# Shaping a nanobody against actin-related protein 2/3 complex subunit 5

The target is actin-related protein 2/3 complex subunit 5: MSKVTLSTEFRKVDVDELDEEKYQDEPEGGDDSDSIASREAEVKKFISGGKNFEALKAALADPPLQTKDEKAKKRNFDIVLDVLTRFKQSDVEEAVNKLNSDQVDVLMKYIYRGFAEPTENSCGILLVWHQFAVASGGVGSIVRVLTSRQTV

The starting nanobody, numbered sequentially rather than by an antibody scheme, is: EVQLVESGGGLVQPGGSLTLSCAASGFTFNVVLSAWYRQAPGKKRELVAGIFSYGFIFYMDSVKGRFTISRDNAKNSVYLQMNSLRAEDTAVYYCARFEFDPGNPSLARISWGQGTLVTVSS

Predicted complex (target, then binder):
Amino acid sequence: MSKVTLSTEFRKVDVDELDEEKYQDEPEGGDDSDSIASREAEVKKFISGGKNFEALKAALADPPLQTKDEKAKKRNFDIVLDVLTRFKQSDVEEAVNKLNSDQVDVLMKYIYRGFAEPTENSCGILLVWHQFAVASGGVGSIVRVLTSRQTV
Amino acid sequence: EVQLVESGGGLVQPGGSLTLSCAASGFTFNVVLSAWYRQAPGKKRELVAGIFSYGFIFYMDSVKGRFTISRDNAKNSVYLQMNSLRAEDTAVYYCARFEFDPGNPSLARISWGQGTLVTVSS
Repeated sequence: MSKVTLSTEFRKVDVDELDEEKYQDEPEGGDDSDSIASREAEVKKFISGGKNFEALKAALADPPLQTKDEKAKKRNFDIVLDVLTRFKQSDVEEAVNKLNSDQVDVLMKYIYRGFAEPTENSCGILLVWHQFAVASGGVGSIVRVLTSRQTV
Repeated sequence: EVQLVESGGGLVQPGGSLTLSCAASGFTFNVVLSAWYRQAPGKKRELVAGIFSYGFIFYMDSVKGRFTISRDNAKNSVYLQMNSLRAEDTAVYYCARFEFDPGNPSLARISWGQGTLVTVSS
């Protein structure tokens, strides 16, 4: 979910008065943080076994849509991005075509998060994934991502 | 090397309109996405709208219906028509081009312009 204003980050608290006190311990995420760590382990296991498609399915499972913990979301995004970069470009179309429509929608959320903060290391592969995700999920997938309030 | 130059920024009243232009020199045919970003003071740069080489256009929610992206491939230019401007649209606007090099897949490039300031006074 990308809202142009980005004001969502400012809505969670009156944090201006708390900035000078600095939070010394940021709470670990709740169940989403534990789920992200378990997913990371599963993804790494599939990667080490050379099972890129299984890693992709594991990375897309149970996206952390419920949490507001941006550190956890960033950790999760980095896991997904790592998986996406492991595919050879020639293999991406087949991978996307094996995903169901819900998985394509989740994939699209991560792709647009990548476009919001693009890097030269990732933008090429994200563009390839986007091409095939659009071919599979259509414009409707993009509209759902860009209008969704639940973000990865 | 591609160089991007934005123009068309300025001071405008709420409800007003501006057209931003992004002219490229040294254009390559590897451009896959042309996009506009903006950065308000003290905030992160944010994506506004984009147009893919194959013609697909997208807009972020906050500008949909008010902004229109277009391009003219003969002039190597991308445009952002901004209507119904609001104070919240005040930002430096940047164009970006995402280039993909098929000869070296790890060397994707993002070219950025220097930015053009849009101020919407309330």

All structures and binding changes here are computed predictions, not measurements.

## CDR1 and CDR2 near target F115 and L127

The first round makes the edit F52Y in CDR2, where the binder's phenylalanine rests against target F115 and H130. Taken alone, this variant is predicted to bind less tightly than the starting design. It cannot be placed reliably on the target, so the cause is uncertain, but the added hydroxyl may be hard to bury without a hydrogen-bond partner. The starting design remains the template, the sequence each round builds on until a variant beats it.

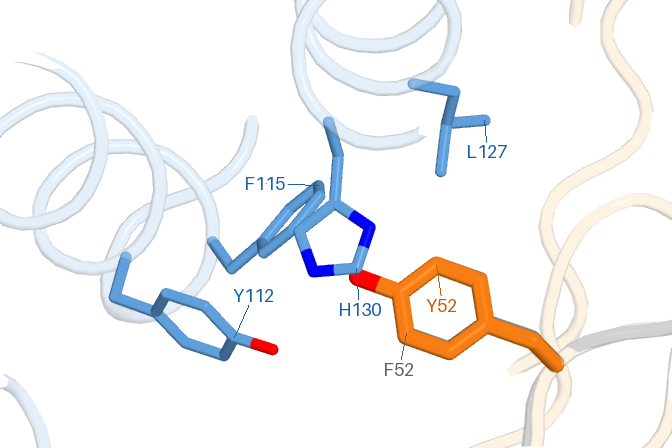
F52Y, laid onto the earlier design's pose, with the old side chain gray, the new one orange and target Y112, F115, L127 and H130 blue. Each close-up shows one of several predicted models, with close polar atoms joined by dashes; a bond that most other predictions lack is treated as absent in the text.

V32A trims a CDR1 valine that touches target L127. The sequence containing V32A is predicted to bind far more tightly, and it becomes the template. Alanine still reaches L127, binder F52 and F100 now join it there, and binder L33 meets target F115. The branched valine probably takes up room its neighbors need to settle onto the target.

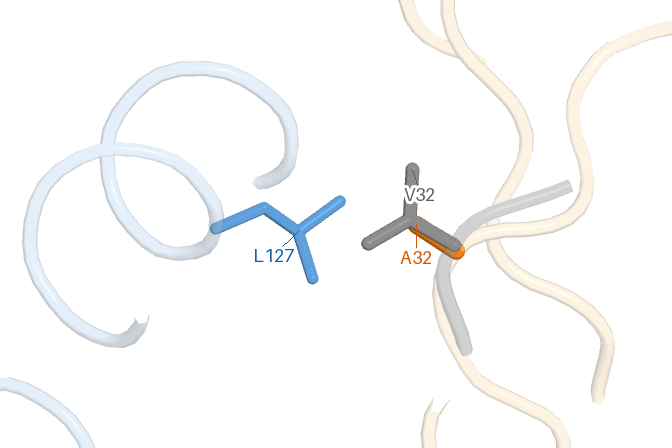
V32A beside target L127.

## The aromatic rings of CDR3 and CDR2

F98V replaces a CDR3 ring that lies against target F115, P118, C123 and L127. The predicted verdict is a large loss. No dependable binding arrangement emerges. Valine is also hydrophobic, but it is probably too short to span this patch.

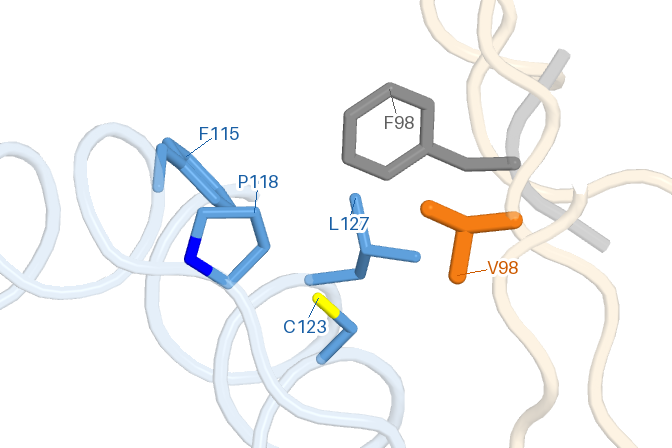
F98V with target F115, P118, C123 and L127.

F56D puts an acid in place of a CDR2 phenylalanine that contacts target I142. The variant's predicted affinity drops sharply. Its position on the target becomes uncertain, plausibly because a charged carboxylate gives up water and gets little back from a hydrophobic surface.

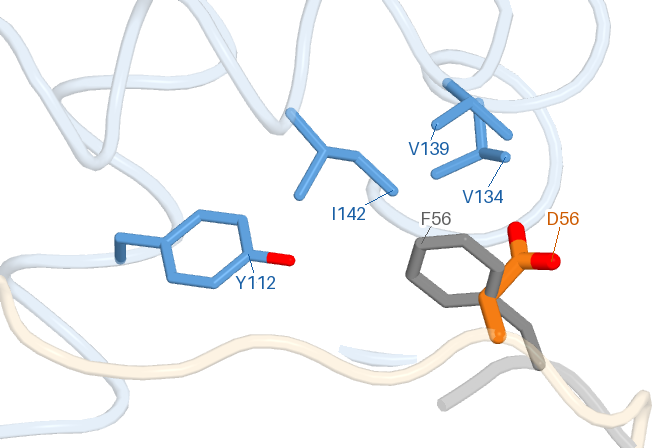
F56D near target Y112, V134, V139 and I142.

The next round pairs F56Y with F58H. In the template, F56 touches target I142, while F58 sits against target Y112 and L146. Taken together, these edits are expected to leave binding far weaker than the template's. Y56 keeps I142, but H58 holds only L146. Elsewhere, binder L33 leaves target F115, binder M60 leaves L146, and binder I110 trades its backbone hydrogen bond to target E120 for packing. A smaller, more polar ring at 58 is a plausible cause, though the two edits cannot be separated.

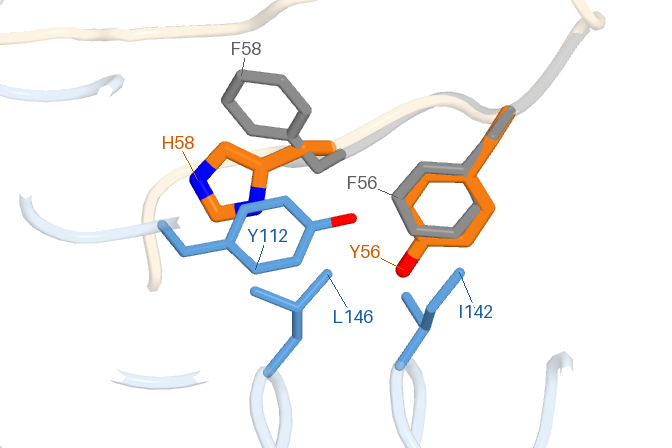
F56Y and F58H with target Y112, I142 and L146, the old binder laid onto the new pose.

F56W enlarges the ring beside target I142, and P102H accompanies it, replacing a CDR3 proline whose backbone hydrogen-bonds to target Q89. The sequence containing both is expected to bind about as tightly as the template, which stays in place. The modelled pose is different, however: W56 lies on target P118, T119, E120 and C123, and H102 has no lasting contact. The tie therefore says little about how tryptophan would fit the original site.

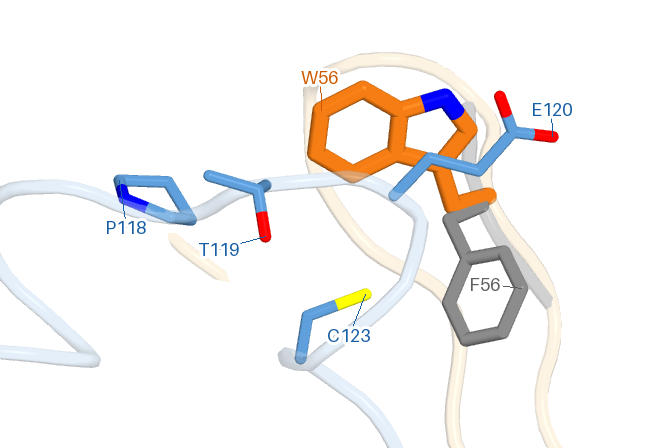
F56W with target P118, T119, E120 and C123, the old binder laid onto the new pose.

## Along the target helix from C123 to H130

P105T changes a CDR3 proline that only grazes target Q89, G124 and V128. The computed verdict is neutral, and the edit is not kept. Threonine makes fuller contact with Q89 and G124, while binder F52 slips off target L127. These shifts may offset each other, and the loop does not seem to need proline's rigidity here.

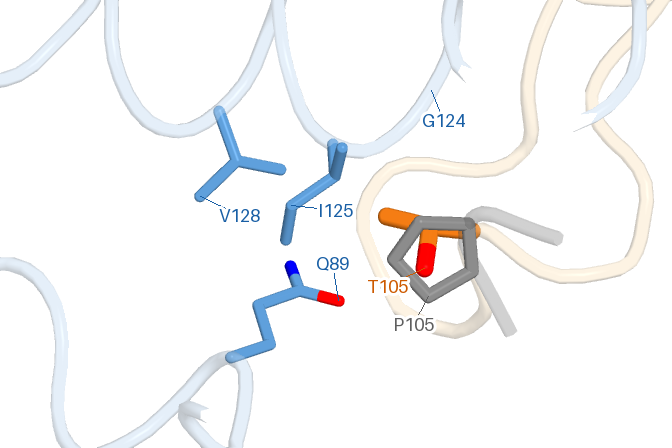
P105T near target Q89, G124, I125 and V128.

A32F puts a ring where the template's alanine meets target L127. Predicted affinity falls steeply, and the variant finds no convincing fit. With alanine ahead of both valine and phenylalanine, the simplest reading is that position 32 has very little room.

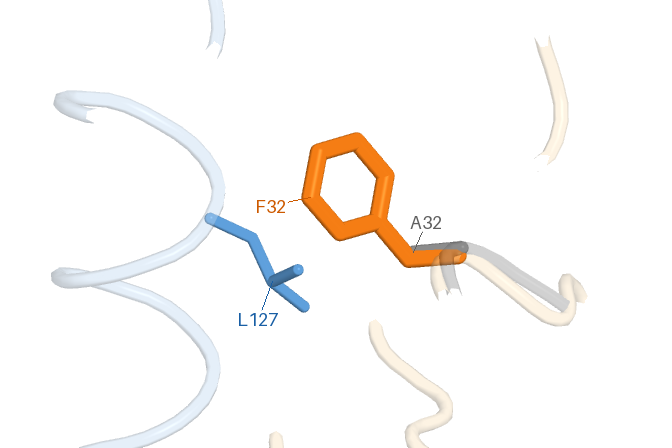
A32F beside target L127, the variant laid onto the earlier design's pose.

F100Q swaps a CDR3 phenylalanine, also against target L127, for a flexible, polar side chain. On its own, this edit is predicted to make binding far tighter than the template's, and it is carried forward with V32A. Glutamine keeps the L127 contact, and a hydrogen bond appears between the backbones of binder S106 and target I125. The slimmer side chain may let the loop lie closer to the helix.

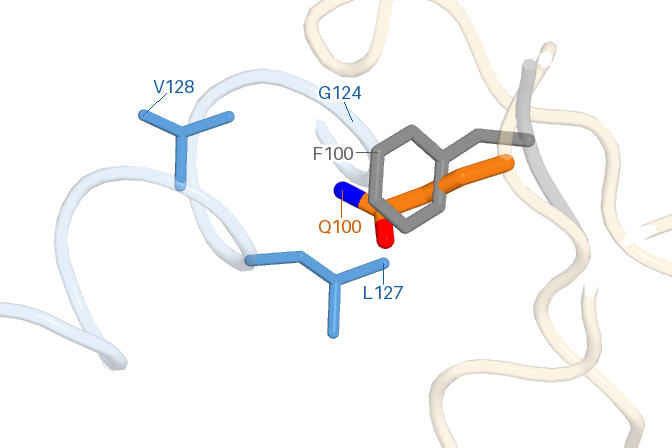
F100Q with target G124, L127 and V128, the old binder laid onto the new pose.

L33I and Y54I come together. The binder's L33, in CDR1, leans on target F115, and its Y54, in CDR2, hydrogen-bonds to target H130. The variant's modelled affinity decreases greatly, with no trustworthy structure to inspect. Isoleucine lacks tyrosine's hydrogen-bonding hydroxyl and branches closer to the backbone than leucine, so either edit, or both, could be responsible.

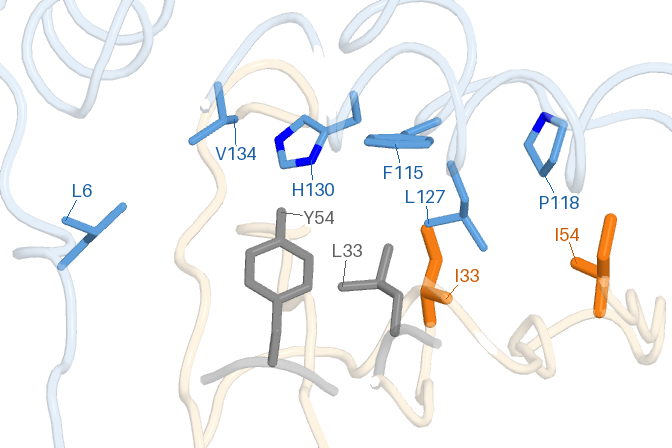
L33I and Y54I with target residues including F115, P118, L127 and H130.

A108H enlarges a CDR3 alanine that sits on target C123. The prediction comes back as a heavy loss. Histidine touches both C123 and G124, but binder Q100 loses target L127, binder P105 loses target Q89, and the backbone bond from binder S106 to target I125 disappears. The extra bulk seems to prop the loop away from the helix.

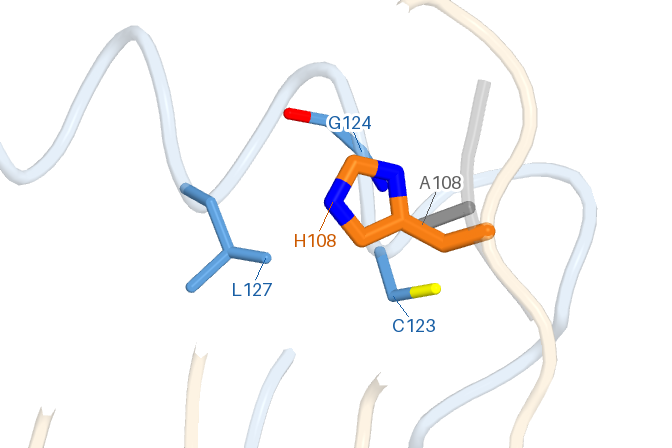
A108H near target C123, G124 and L127.

F52V shrinks the CDR2 residue that covers target F115 and H130. Computed affinity is much lower. Valine loses F115 and only brushes H130, and new contacts from binder Y54 to target Q131 do not make up for it. Since tyrosine also falls short, this site appears to favor a large ring without a polar tip.

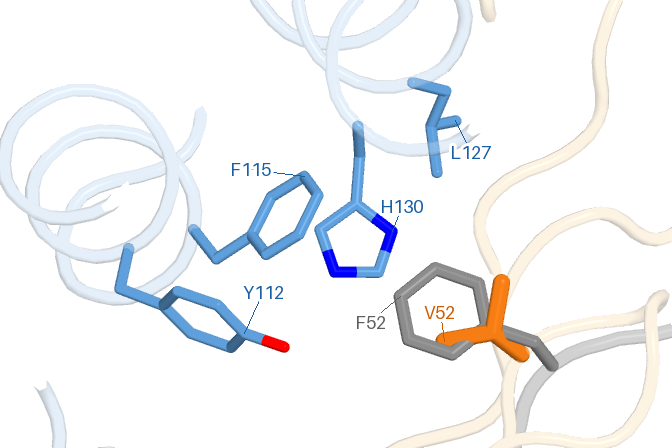
F52V with target Y112, F115, L127 and H130.

## CDR2 near target I142 and L146, and the tip of CDR3

This round combines F56T and S106R. The template's F56 contacts target V139 and I142, and its S106 makes the backbone bond to target I125. As a pair, the edits are expected to tighten binding, and both enter the template. T56 only skims target V134 and I142, while binder Y54 gains packing against target H130 and Q131. R106 lies along I125 and hydrogen-bonds to the backbone of target F87. Arginine's reach could explain the gain, as could extra room around CDR2, but neither edit is tested alone.

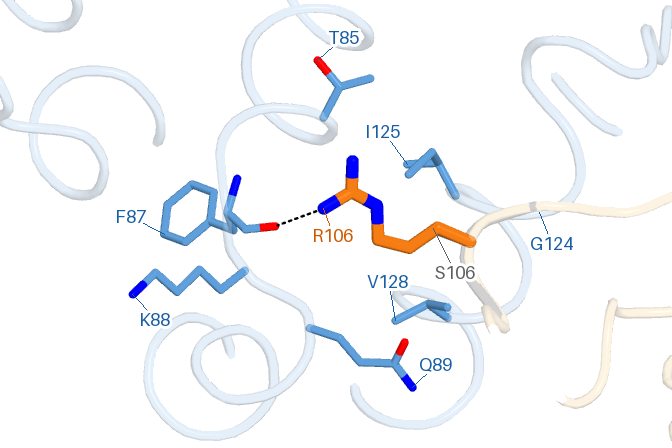
S106R with target residues including F87, K88, Q89 and I125.

F58M replaces the CDR2 ring that bridges target Y112 and L146. The sequence containing F58M is predicted to bind more loosely. Methionine keeps only Y112, and binder F98 loses target L127. A flexible chain probably fills this space less well than a flat ring.

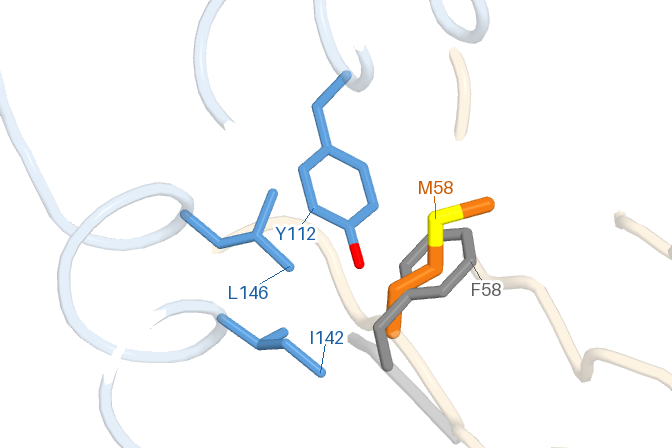
F58M near target Y112, I142 and L146.

Next door on the binder, I57T alters a residue with no consistent target contact. The modelled verdict is neutral, so the template keeps isoleucine. Threonine does not engage the target either, which likely explains why its polarity matters so little.

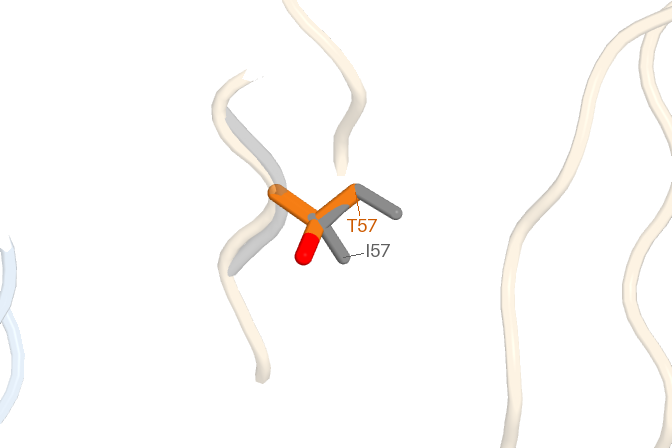
I57T, with no target residue close enough to be drawn.

## Around the target's P118 loop and Y112

F98D and P105V change two CDR3 positions. The template's F98 covers target P118, C123 and L127, and its P105 touches target Q89. The variant's expected affinity drops a long way. D98 makes only glancing contact with C123 and L127, V105 keeps Q89 and adds target V128, and binder L33 loses target F115. Given the earlier results for F98V and P105T, losing the ring at 98 is the likelier cause, although this round does not isolate it.

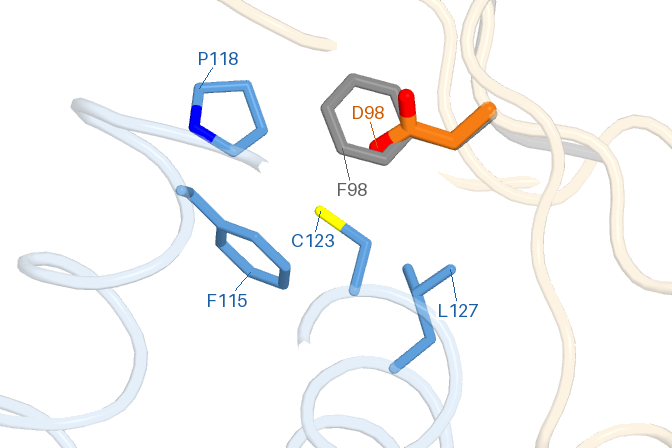
F98D with target F115, P118, C123 and L127.

R109I removes a positive charge from CDR3 at a residue that just reaches target E120. By itself, the variant is predicted to bind about as tightly as the template, and it is not adopted. Isoleucine has the same faint contact, suggesting that the opposite charges contribute little here.

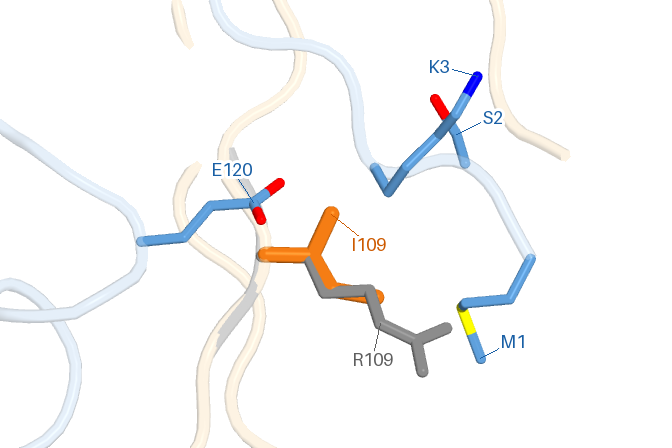
R109I near target M1, S2, K3 and E120, the old binder laid onto the new pose.

F58D brings an acid to the CDR2 position whose ring rests on target Y112 and L146. The sequence containing F58D is computed to bind far more loosely. Aspartate touches both residues and even hydrogen-bonds to Y112, but binder framework residues L47 and M60 lose target F115 and L146, respectively. The new bond probably cannot repay the cost of burying a charge and giving up the ring.

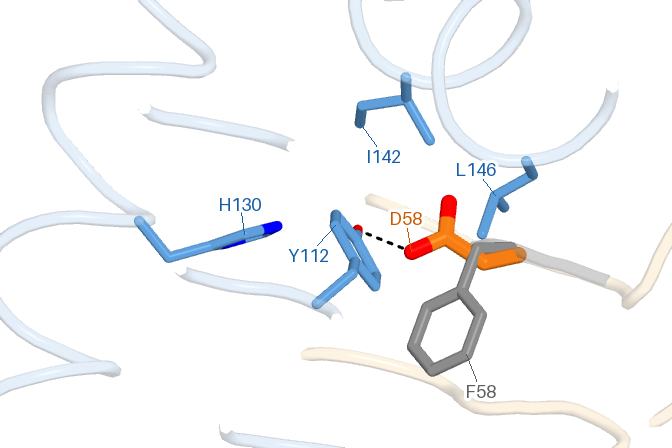
F58D with target Y112, H130, I142 and L146.

## The whole interface

The best design carries V32A, F56T, F100Q and S106R, and is predicted to bind far more tightly than the start: EVQLVESGGGLVQPGGSLTLSCAASGFTFNVALSAWYRQAPGKKRELVAGIFSYGTIFYMDSVKGRFTISRDNAKNSVYLQMNSLRAEDTAVYYCARFEQDPGNPRLARISWGQGTLVTVSS

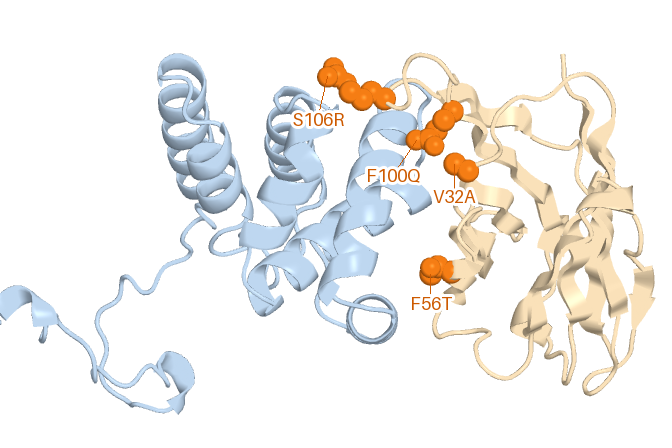
The final complex, with the target pale blue, the binder pale orange and the side chains that differ from the start as orange spheres.

The predictions favor a hydrophobic core over target F115, P118, C123 and L127. In the confidently modelled final complex, binder F52 and F98 cover this patch with help from L33 and I110, while F58 spans target Y112 and L146. Phenylalanine comes out ahead in every comparison at 52, 58 and 98. The framework contributes too, although no round tests it: binder Y37 hydrogen-bonds to the backbone of target F115, and binder K44 forms a salt bridge with target E117.

Against the helix bearing target C123 and L127, the predictions favor less bulk, with alanine at binder positions 32 and 108 and glutamine over phenylalanine at 100. Binder T56 and R106 are favored as a pair, as is keeping L33 and Y54, while positions 57, 105 and 109 each tolerate the single edit tried there. The changes to avoid, by these predictions, are large side chains at 32 or 108, loss of the key rings, a hydroxyl on the ring at 52, and negative charge against the target's hydrophobic surface.